# Fitting a nanobody to a greasy, charged surface on a PqqD family protein

A surface that mixes hydrocarbon with charge poses a chemical problem for a binder. Covering nonpolar side chains is generally favorable, but covering their charged neighbors strips away water that must be replaced by suitable partners. The target here, a bacterial PqqD family protein, offered such a surface, with leucines, valines and aromatic rings lying among basic and acidic residues on its helices, strands and loops.

The target sequence: MKKSEVEKSKINLLDLIPVRNIKWEKKEDGLIILFKPKFEHAFFKKYVLPRLKKPYYKIKLDHVGSFTWELCDGSLRVKEVAKNLKDKFGEDVEPLYDRLALFLKSLEKTHLIFYKRQNK

The starting nanobody (VHH): QLQLQESGPGLVKPSETLSLTCTVSGGSIDLDIDVWGWIRQPPGKGLEWIGHIEGGGNTSYNPSLENRVTISVDTSKNQFSLKLSSVTAADTAVYYCARTSLESPWSEHRGQGTLVTVSS

Predicted structure:
Amino acid sequence: MKKSEVEKSKINLLDLIPVRNIKWEKKEDGLIILFKPKFEHAFFKKYVLPRLKKPYYKIKLDHVGSFTWELCDGSLRVKEVAKNLKDKFGEDVEPLYDRLALFLKSLEKTHLIFYKRQNK
Amino acid sequence: QLQLQESGPGLVKPSETLSLTCTVSGGSIDLDIDVWGWIRQPPGKGLEWIGHIEGGGNTSYNPSLENRVTISVDTSKNQFSLKLSSVTAADTAVYYCARTSLESPWSEHRGQGTLVTVSS
Repeated sequence: MKKSEVEKSKINLLDLIPVRNIKWEKKEDGLIILFKPKFEHAFFKKYVLPRLKKPYYKIKLDHVGSFTWELCDGSLRVKEVAKNLKDKFGEDVEPLYDRLALFLKSLEKTHLIFYKRQNK
Repeated sequence: QLQLQESGPGLVKPSETLSLTCTVSGGSIDLDIDVWGWIRQPPGKGLEWIGHIEGGGNTSYNPSLENRVTISVDTSKNQFSLKLSSVTAADTAVYYCARTSLESPWSEHRGQGTLVTVSS
């Protein structure tokens, strides 16, 4: 029996390359803050955002989230990001693939990252 | 302040449907920014992700369970639910409902858990 085509479909996400898509900074404690604008429509961004007291949401990532965010630089596939997480944190990130997939999906859904396909 | 409480029968017969409800208090179910789901721990084993529901009512399930699992939300009652059909003894576990925030992706807010035993 040949190797299953099911295995290929399961790793489609793992072959994607996450790329950061928002303004962010690294704090003195090593943690990442993301700056998500409250409006993304260009016309409202020019006229409404400057009038807001807080024109963006600050999202402070914890240690694991911050480490993952820094790896999303367009150079690593999701499976490579997962390996780095396991090497850094060990059992503390288990169940690794489920949690990583959920985190990345949340980042993409809120437009904080996008994916590109592997060039090779 | 956010609290999650599991409820449902502690004993389920083989081949029947396991049905649990998570009641959320101290906050609202917001599918646009948070992920709401179910995890379980069989006796002597690690945590296993079952599935979750997120924005637009979209569900994602563990592939090993997906043909038996339904997760739904009732925002008017501030509740979400798990149904797992055709249970066997292998489905005996402590079941937890959980919320995952973007800021703490490997740290979820869980209920206390409820033991469900599948037995004749």

All structures and changes in binding described here were predicted by computation, and none was measured. Each trial made one or two substitutions in the best design so far, called the reference. Residues are numbered sequentially along each chain, not by an antibody scheme.

## The CDR1 and CDR3 loops

Trial 1 made the substitution Asp32Asn in the binder's CDR1, and predicted affinity was essentially unchanged. Neither the starting design nor this variant could be placed reliably on the target. Removing the charge while keeping a small polar side chain brought no evident benefit, and the start remained the reference.

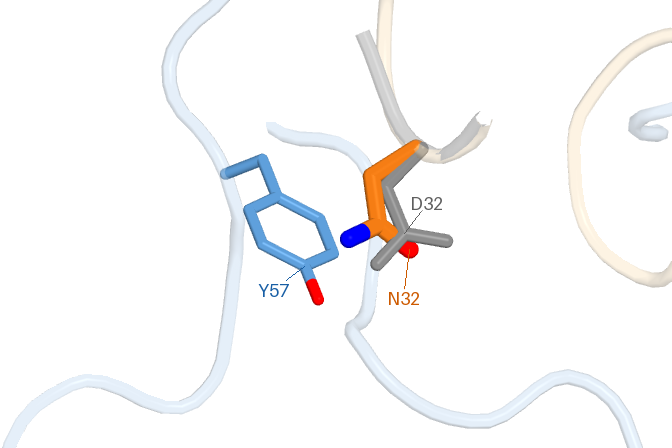
Asp32Asn near target Tyr57, with the old binder laid onto the new pose, the old side chain in gray, the new one in orange and target residues in blue. The close-ups each come from a single predicted structure, whose polar contacts are dashed; the description keeps to bonds found in a majority of the models.

In trial 2, the CDR3 pair Leu102Met + Pro105Trp was predicted to destabilize the complex. The binding geometry stayed uncertain, so contacts could not explain the loss or assign it to either substitution.

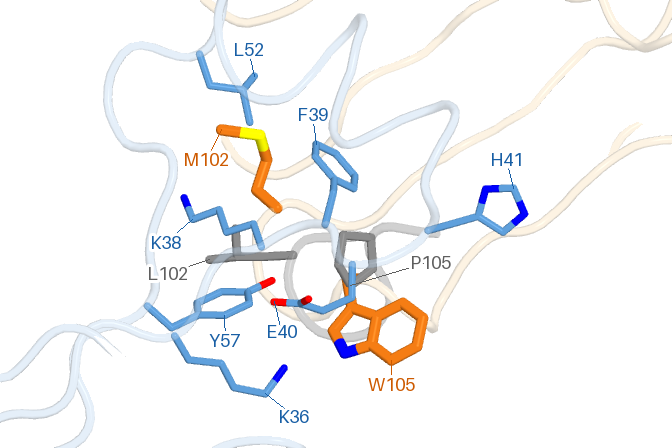
Leu102Met + Pro105Trp, with the old binder laid onto the new pose, near target Lys36, Phe39, His41 and Tyr57.

Trial 3 tested Leu102Val alone and gave lower predicted affinity. Valine is shorter than leucine and branches closer to the backbone, so reach may have mattered, although there was no dependable structure to confirm this.

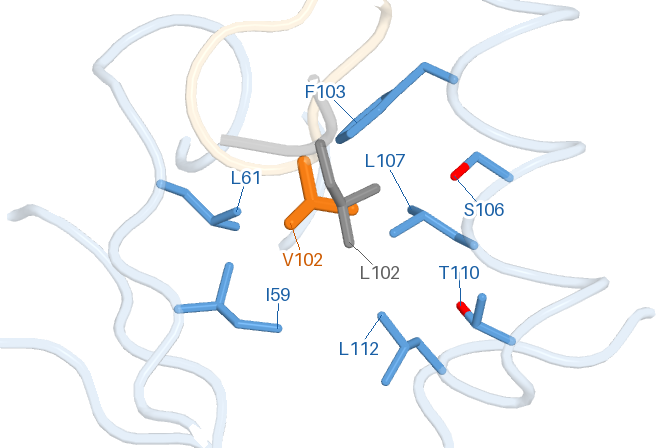
Leu102Val among target Ile59, Leu61, Phe103, Ser106 and Leu107.

Asp32Leu, in trial 4, was predicted to stabilize the complex and became the reference. The nanobody now took up a well-defined position, with its Leu32 resting against Tyr57 on a target strand. Since asparagine had made no difference here, the gain probably came from giving the aromatic ring a nonpolar neighbor, more than from removing a charge.

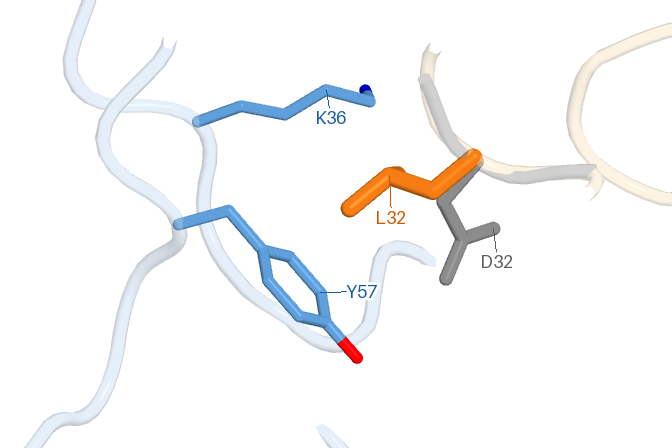
Asp32Leu beside target Lys36 and Tyr57, with the old binder laid onto the new pose.

## CDR3 and CDR2 along the target's strand and helices

Trial 5 combined Glu103Arg + Trp106Phe in CDR3, and predicted affinity fell. In the reference, binder Glu103 lay against target Ile59 and Lys60, hydrogen bonded to the Lys60 backbone, and shared a backbone-to-backbone hydrogen bond with target Asp62. Binder Trp106 sat among target Val64, Leu85, Val93, Arg99 and Leu100, with a hydrogen bond to the Val93 backbone. The variant had no reliable placement, and either the reversed charge or the smaller ring could have been responsible.

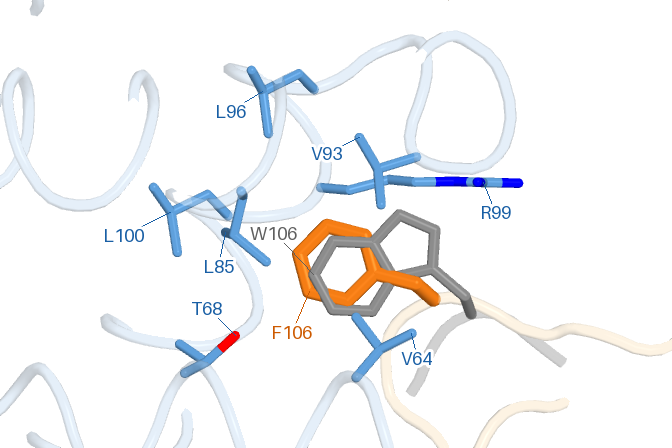
Trp106Phe among target Val64, Leu85, Val93, Arg99 and Leu100.

For trial 6, Glu54Phe + Glu103Ile was predicted to destabilize the complex greatly. Binder Glu54, in CDR2, had only grazed target Ser106 and Lys109, whereas binder Glu103 had made a hydrogen bond that an isoleucine side chain cannot. That made position 103 the likelier cause, though the variant's geometry was too uncertain to tell.

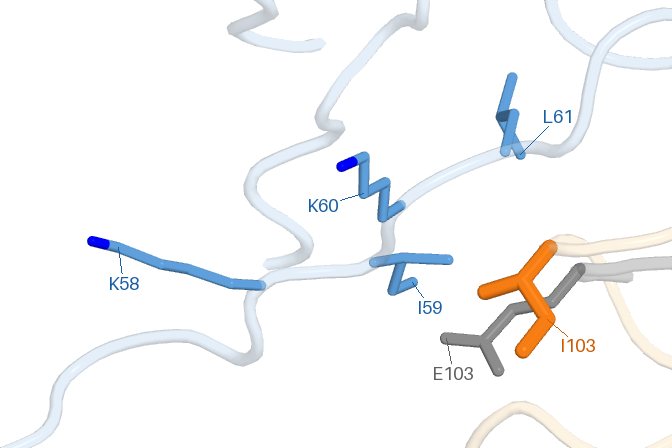
Glu103Ile alongside target Lys58, Ile59, Lys60 and Leu61.

Trial 7 paired Glu54Phe + Ser104Glu, and predicted affinity was much higher. Both substitutions joined Leu32 in the reference. Binder Phe54 lay against Lys105, Ser106 and Lys109 on a target helix, plausibly because the long hydrocarbon stems of lysines make a good bed for a ring. In CDR3, Glu104 made fuller contact with target Asp62 than serine had, although two acids are not an obvious match.

Other binder residues gained contacts too: Val35 and His52 with target Leu102, and Asn58 with target Lys109. The credit could not be divided between the two substitutions, but Phe54 was evidently compatible with the site, which added to the suspicion of Ile103 in trial 6.

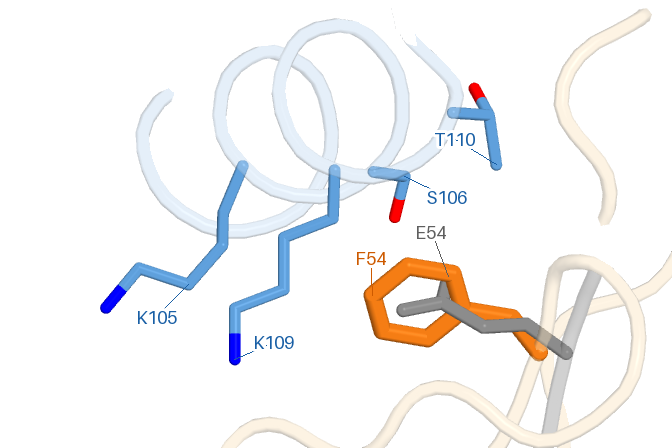
Glu54Phe beside target Lys105, Ser106, Lys109 and Thr110.

With Phe54Leu + Trp106Gln in trial 8, predicted affinity dropped sharply. One ring was taken from the target's lysine-bearing helix and another from the largely nonpolar pocket around target Val64 and Leu100, and the binder no longer had a clear position. Polar glutamine seemed a poor filler for that pocket, but it was not tested alone.

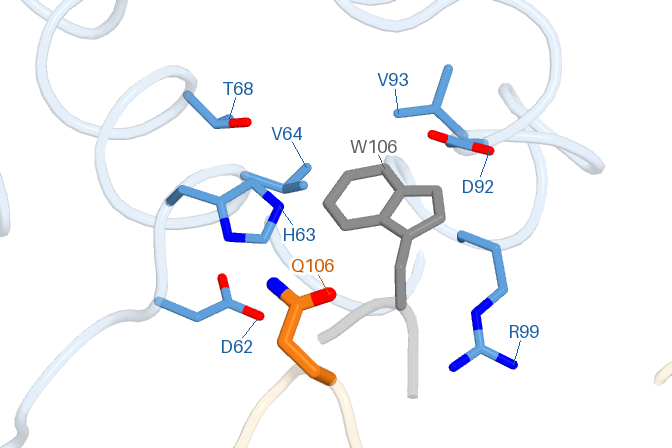
Trp106Gln, with the variant laid onto the earlier design's pose, near target Val64, Thr68, Val93 and Arg99.

Trial 9, Ser60Asp + Trp106Phe, left predicted affinity about level, and the reference was kept. In CDR2, Asp60 formed a salt bridge with target Lys105, which serine had scarcely reached. Binder Phe106 stayed in the pocket but lost the contact with target Leu85 and the hydrogen bond to Val93, while binder Thr100 and Pro105 lost their hydrogen bonds to target Arg99. A gain in one loop may have canceled a loss in the other.

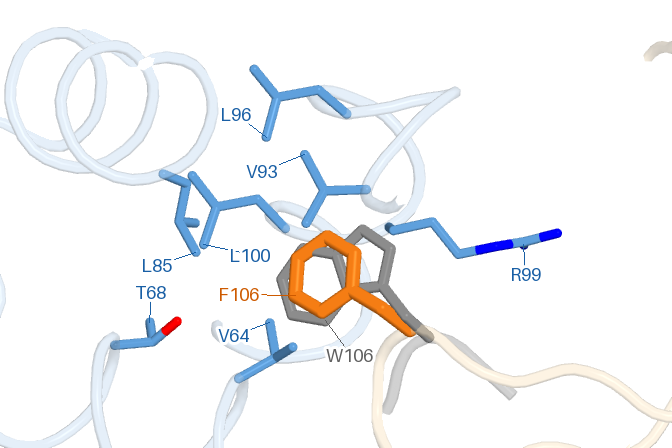
Trp106Phe surrounded by target Val64, Leu85, Val93, Leu96, Arg99 and Leu100.

In trial 10, Asn58Asp + Ser60Glu was predicted to stabilize the complex, and this CDR2 pair was carried into the reference. Binder Asp58 added a salt bridge to the existing contact with target Lys109. Binder Glu60 touched both target Lys105 and Lys109 and formed a salt bridge with Lys105. Matching two lysines with two carboxylates, while Trp106 stayed in place, was the likely source of the gain.

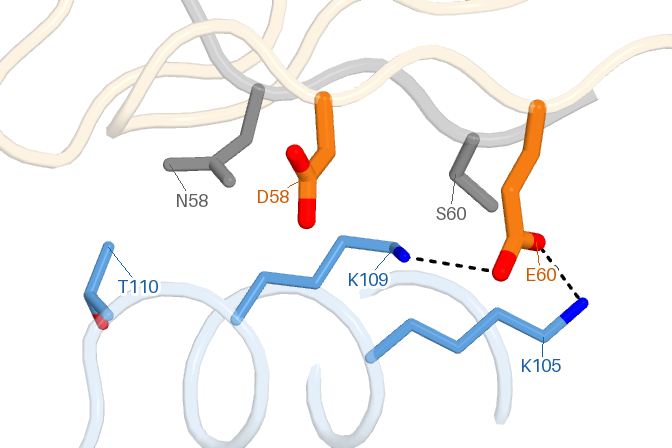
Asn58Asp + Ser60Glu with target Lys105, Lys109 and Thr110.

## The surface around target Leu102, Phe103 and Ser106

Trial 11 introduced Phe54Gly + Leu102Ile, and predicted affinity was far lower. Binder Phe54 had covered target Leu102, Lys105, Ser106 and Lys109. Glycine kept no lasting contact, and binder His52 also parted from target Leu102. In CDR3, the binder's own Leu102 had touched target Ile59, Phe103, Ser106 and Leu107, but isoleucine reached only the last two. Both sites lost packing, and a new contact between binder Leu32 and target Lys36 apparently did not compensate.

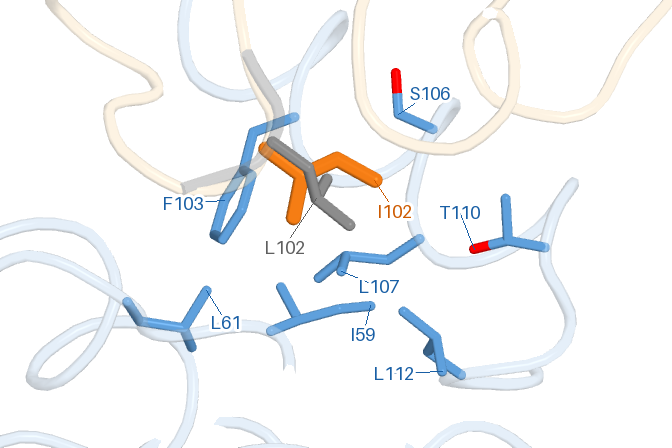
Leu102Ile among target Ile59, Phe103, Ser106, Leu107 and Leu112.

Pro105Trp, alone in trial 12, was predicted to destabilize the complex severely. Binder Pro105 had nestled against target Gly65 and Phe103, with its backbone hydrogen bonded to target Arg99. The variant could not be positioned with confidence. Tryptophan was probably too bulky for so close an approach, and losing proline's rigidity may also have loosened CDR3.

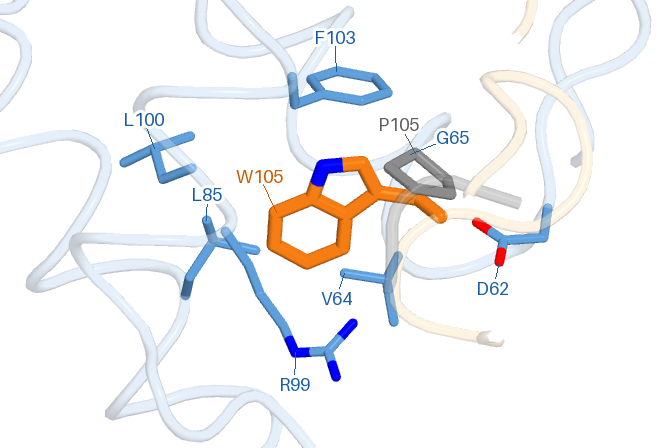
Pro105Trp near target Asp62, Val64, Gly65, Arg99 and Phe103.

Trial 13 made Phe54Glu + Glu103Gln, which gave much lower predicted affinity. No trustworthy geometry emerged. Restoring glutamate at binder position 54 removed the ring from the target helix, while glutamine at 103 removed a charge next to target Lys60. The first was the more drastic chemical change, but their effects could not be separated.

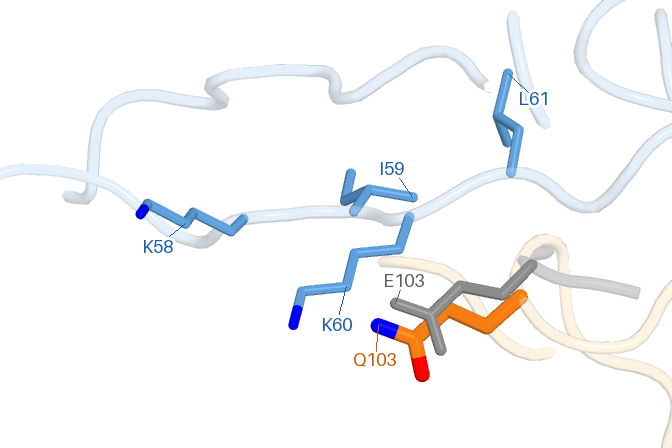
Glu103Gln, with the variant laid onto the earlier design's pose, beside target Lys58, Ile59, Lys60 and Leu61.

In trial 14, Phe54Met lowered predicted affinity. Methionine still met target Lys105 and Lys109 but no longer touched target Leu102 or Ser106. Binder His52 again lost target Leu102, although the backbone of binder Ser107 gained a hydrogen bond to target Arg99. This single substitution suggested that being nonpolar was not enough, and that a broad, rigid ring covered the helix better than a flexible chain.

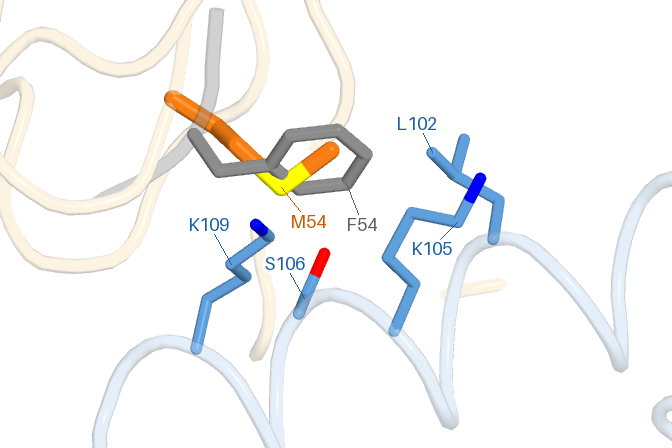
Phe54Met with target Leu102, Lys105, Ser106 and Lys109.

Trial 15 tested Leu102Tyr in CDR3, and it was predicted to destabilize the complex strongly. The variant's placement was uncertain, leaving no new contacts to inspect. A large ring tipped with a hydroxyl may have fitted poorly where leucine had lain among target Ile59, Phe103 and Leu107.

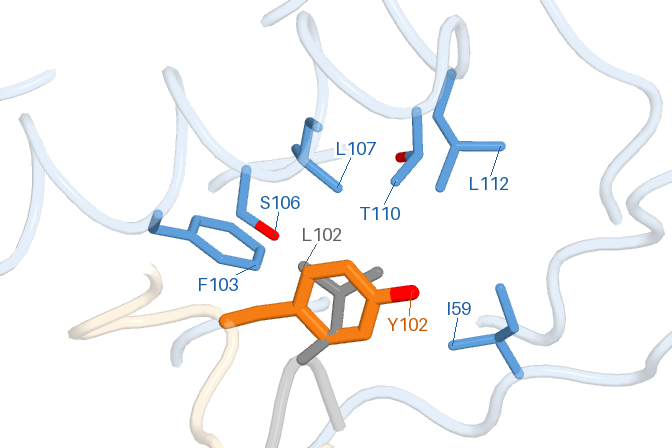
Leu102Tyr among target Ile59, Phe103, Ser106, Leu107 and Leu112.

Leu102Phe followed in trial 16, with far lower predicted affinity. The ring kept target Ile59 and Ser106 and reached Leu112, but gave up Phe103 and Leu107. Farther away, binder Phe54 lost target Leu102, and binder Glu103 lost its hydrogen bond to the target Lys60 backbone. Tyrosine's hydroxyl was therefore unlikely to have been the whole problem. Together with the valine result, this pointed to a pocket that selected for leucine's size and shape.

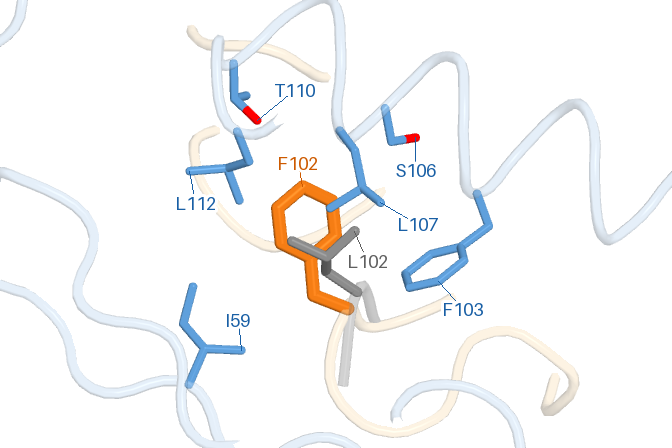
Leu102Phe with target Ile59, Phe103, Ser106, Leu107, Thr110 and Leu112.

Trial 17 combined Val35Trp + Glu60Asp and was predicted to destabilize the complex greatly. In CDR1, Trp35 pressed against target Leu102 and Ser106, which valine had only brushed, but binder His52 and Phe54 both lost target Leu102. Binder Asp60 kept the salt bridge with target Lys105 without glutamate's packing against the two lysines. The tryptophan may have crowded out its neighbors, though the shorter acid could also have contributed.

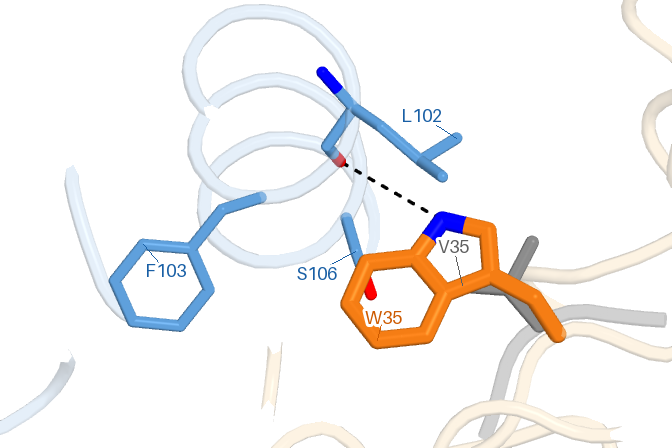
Val35Trp beside target Leu102, Phe103 and Ser106.

## The interface as a whole

The best design overall was the reference set in trial 10. It carried Asp32Leu + Glu54Phe + Asn58Asp + Ser60Glu + Ser104Glu, and had a confidently modeled interface and much higher predicted affinity than the start.

Its sequence: QLQLQESGPGLVKPSETLSLTCTVSGGSIDLLIDVWGWIRQPPGKGLEWIGHIFGGGDTEYNPSLENRVTISVDTSKNQFSLKLSSVTAADTAVYYCARTSLEEPWSEHRGQGTLVTVSS

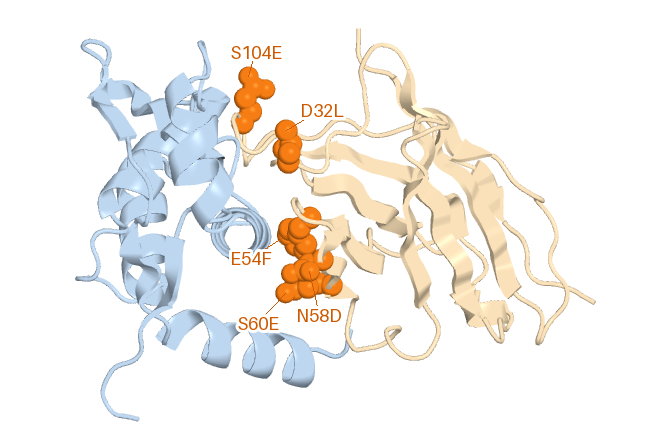
The final complex, with the target in pale blue, the binder in pale orange and the side chains that differ from the start as orange spheres.

The predictions favored closely fitted nonpolar side chains with acids beside them. In the binder's CDR1, that meant Leu32 against target Tyr57, with neighboring Ile33 on target Ile59. In CDR2, it meant an aromatic ring at 54, sharing target Leu102 with binder His52, and carboxylates at 58 and 60 facing target Lys109 and Lys105.

In CDR3, the favored arrangement was leucine at 102, compact proline at 105 and tryptophan in the pocket at 106, where phenylalanine broke even only alongside a new salt bridge. Binder Glu103 held the target's strand backbone and seemed worth keeping, although it was never changed alone. Binder Glu104 met target Asp62, with its own contribution unresolved, while binder Thr100 and Glu108 engaged target Arg99 through a hydrogen bond and a salt bridge.

The predictions argued most directly against a shorter or aromatic residue at binder position 102, tryptophan at 105 and giving up the ring at 54. Paired substitutions also cast doubt on bulk at 35 and a polar chain at 106. On this surface, extra hydrocarbon appeared to help only where its shape fitted and the surrounding contacts survived.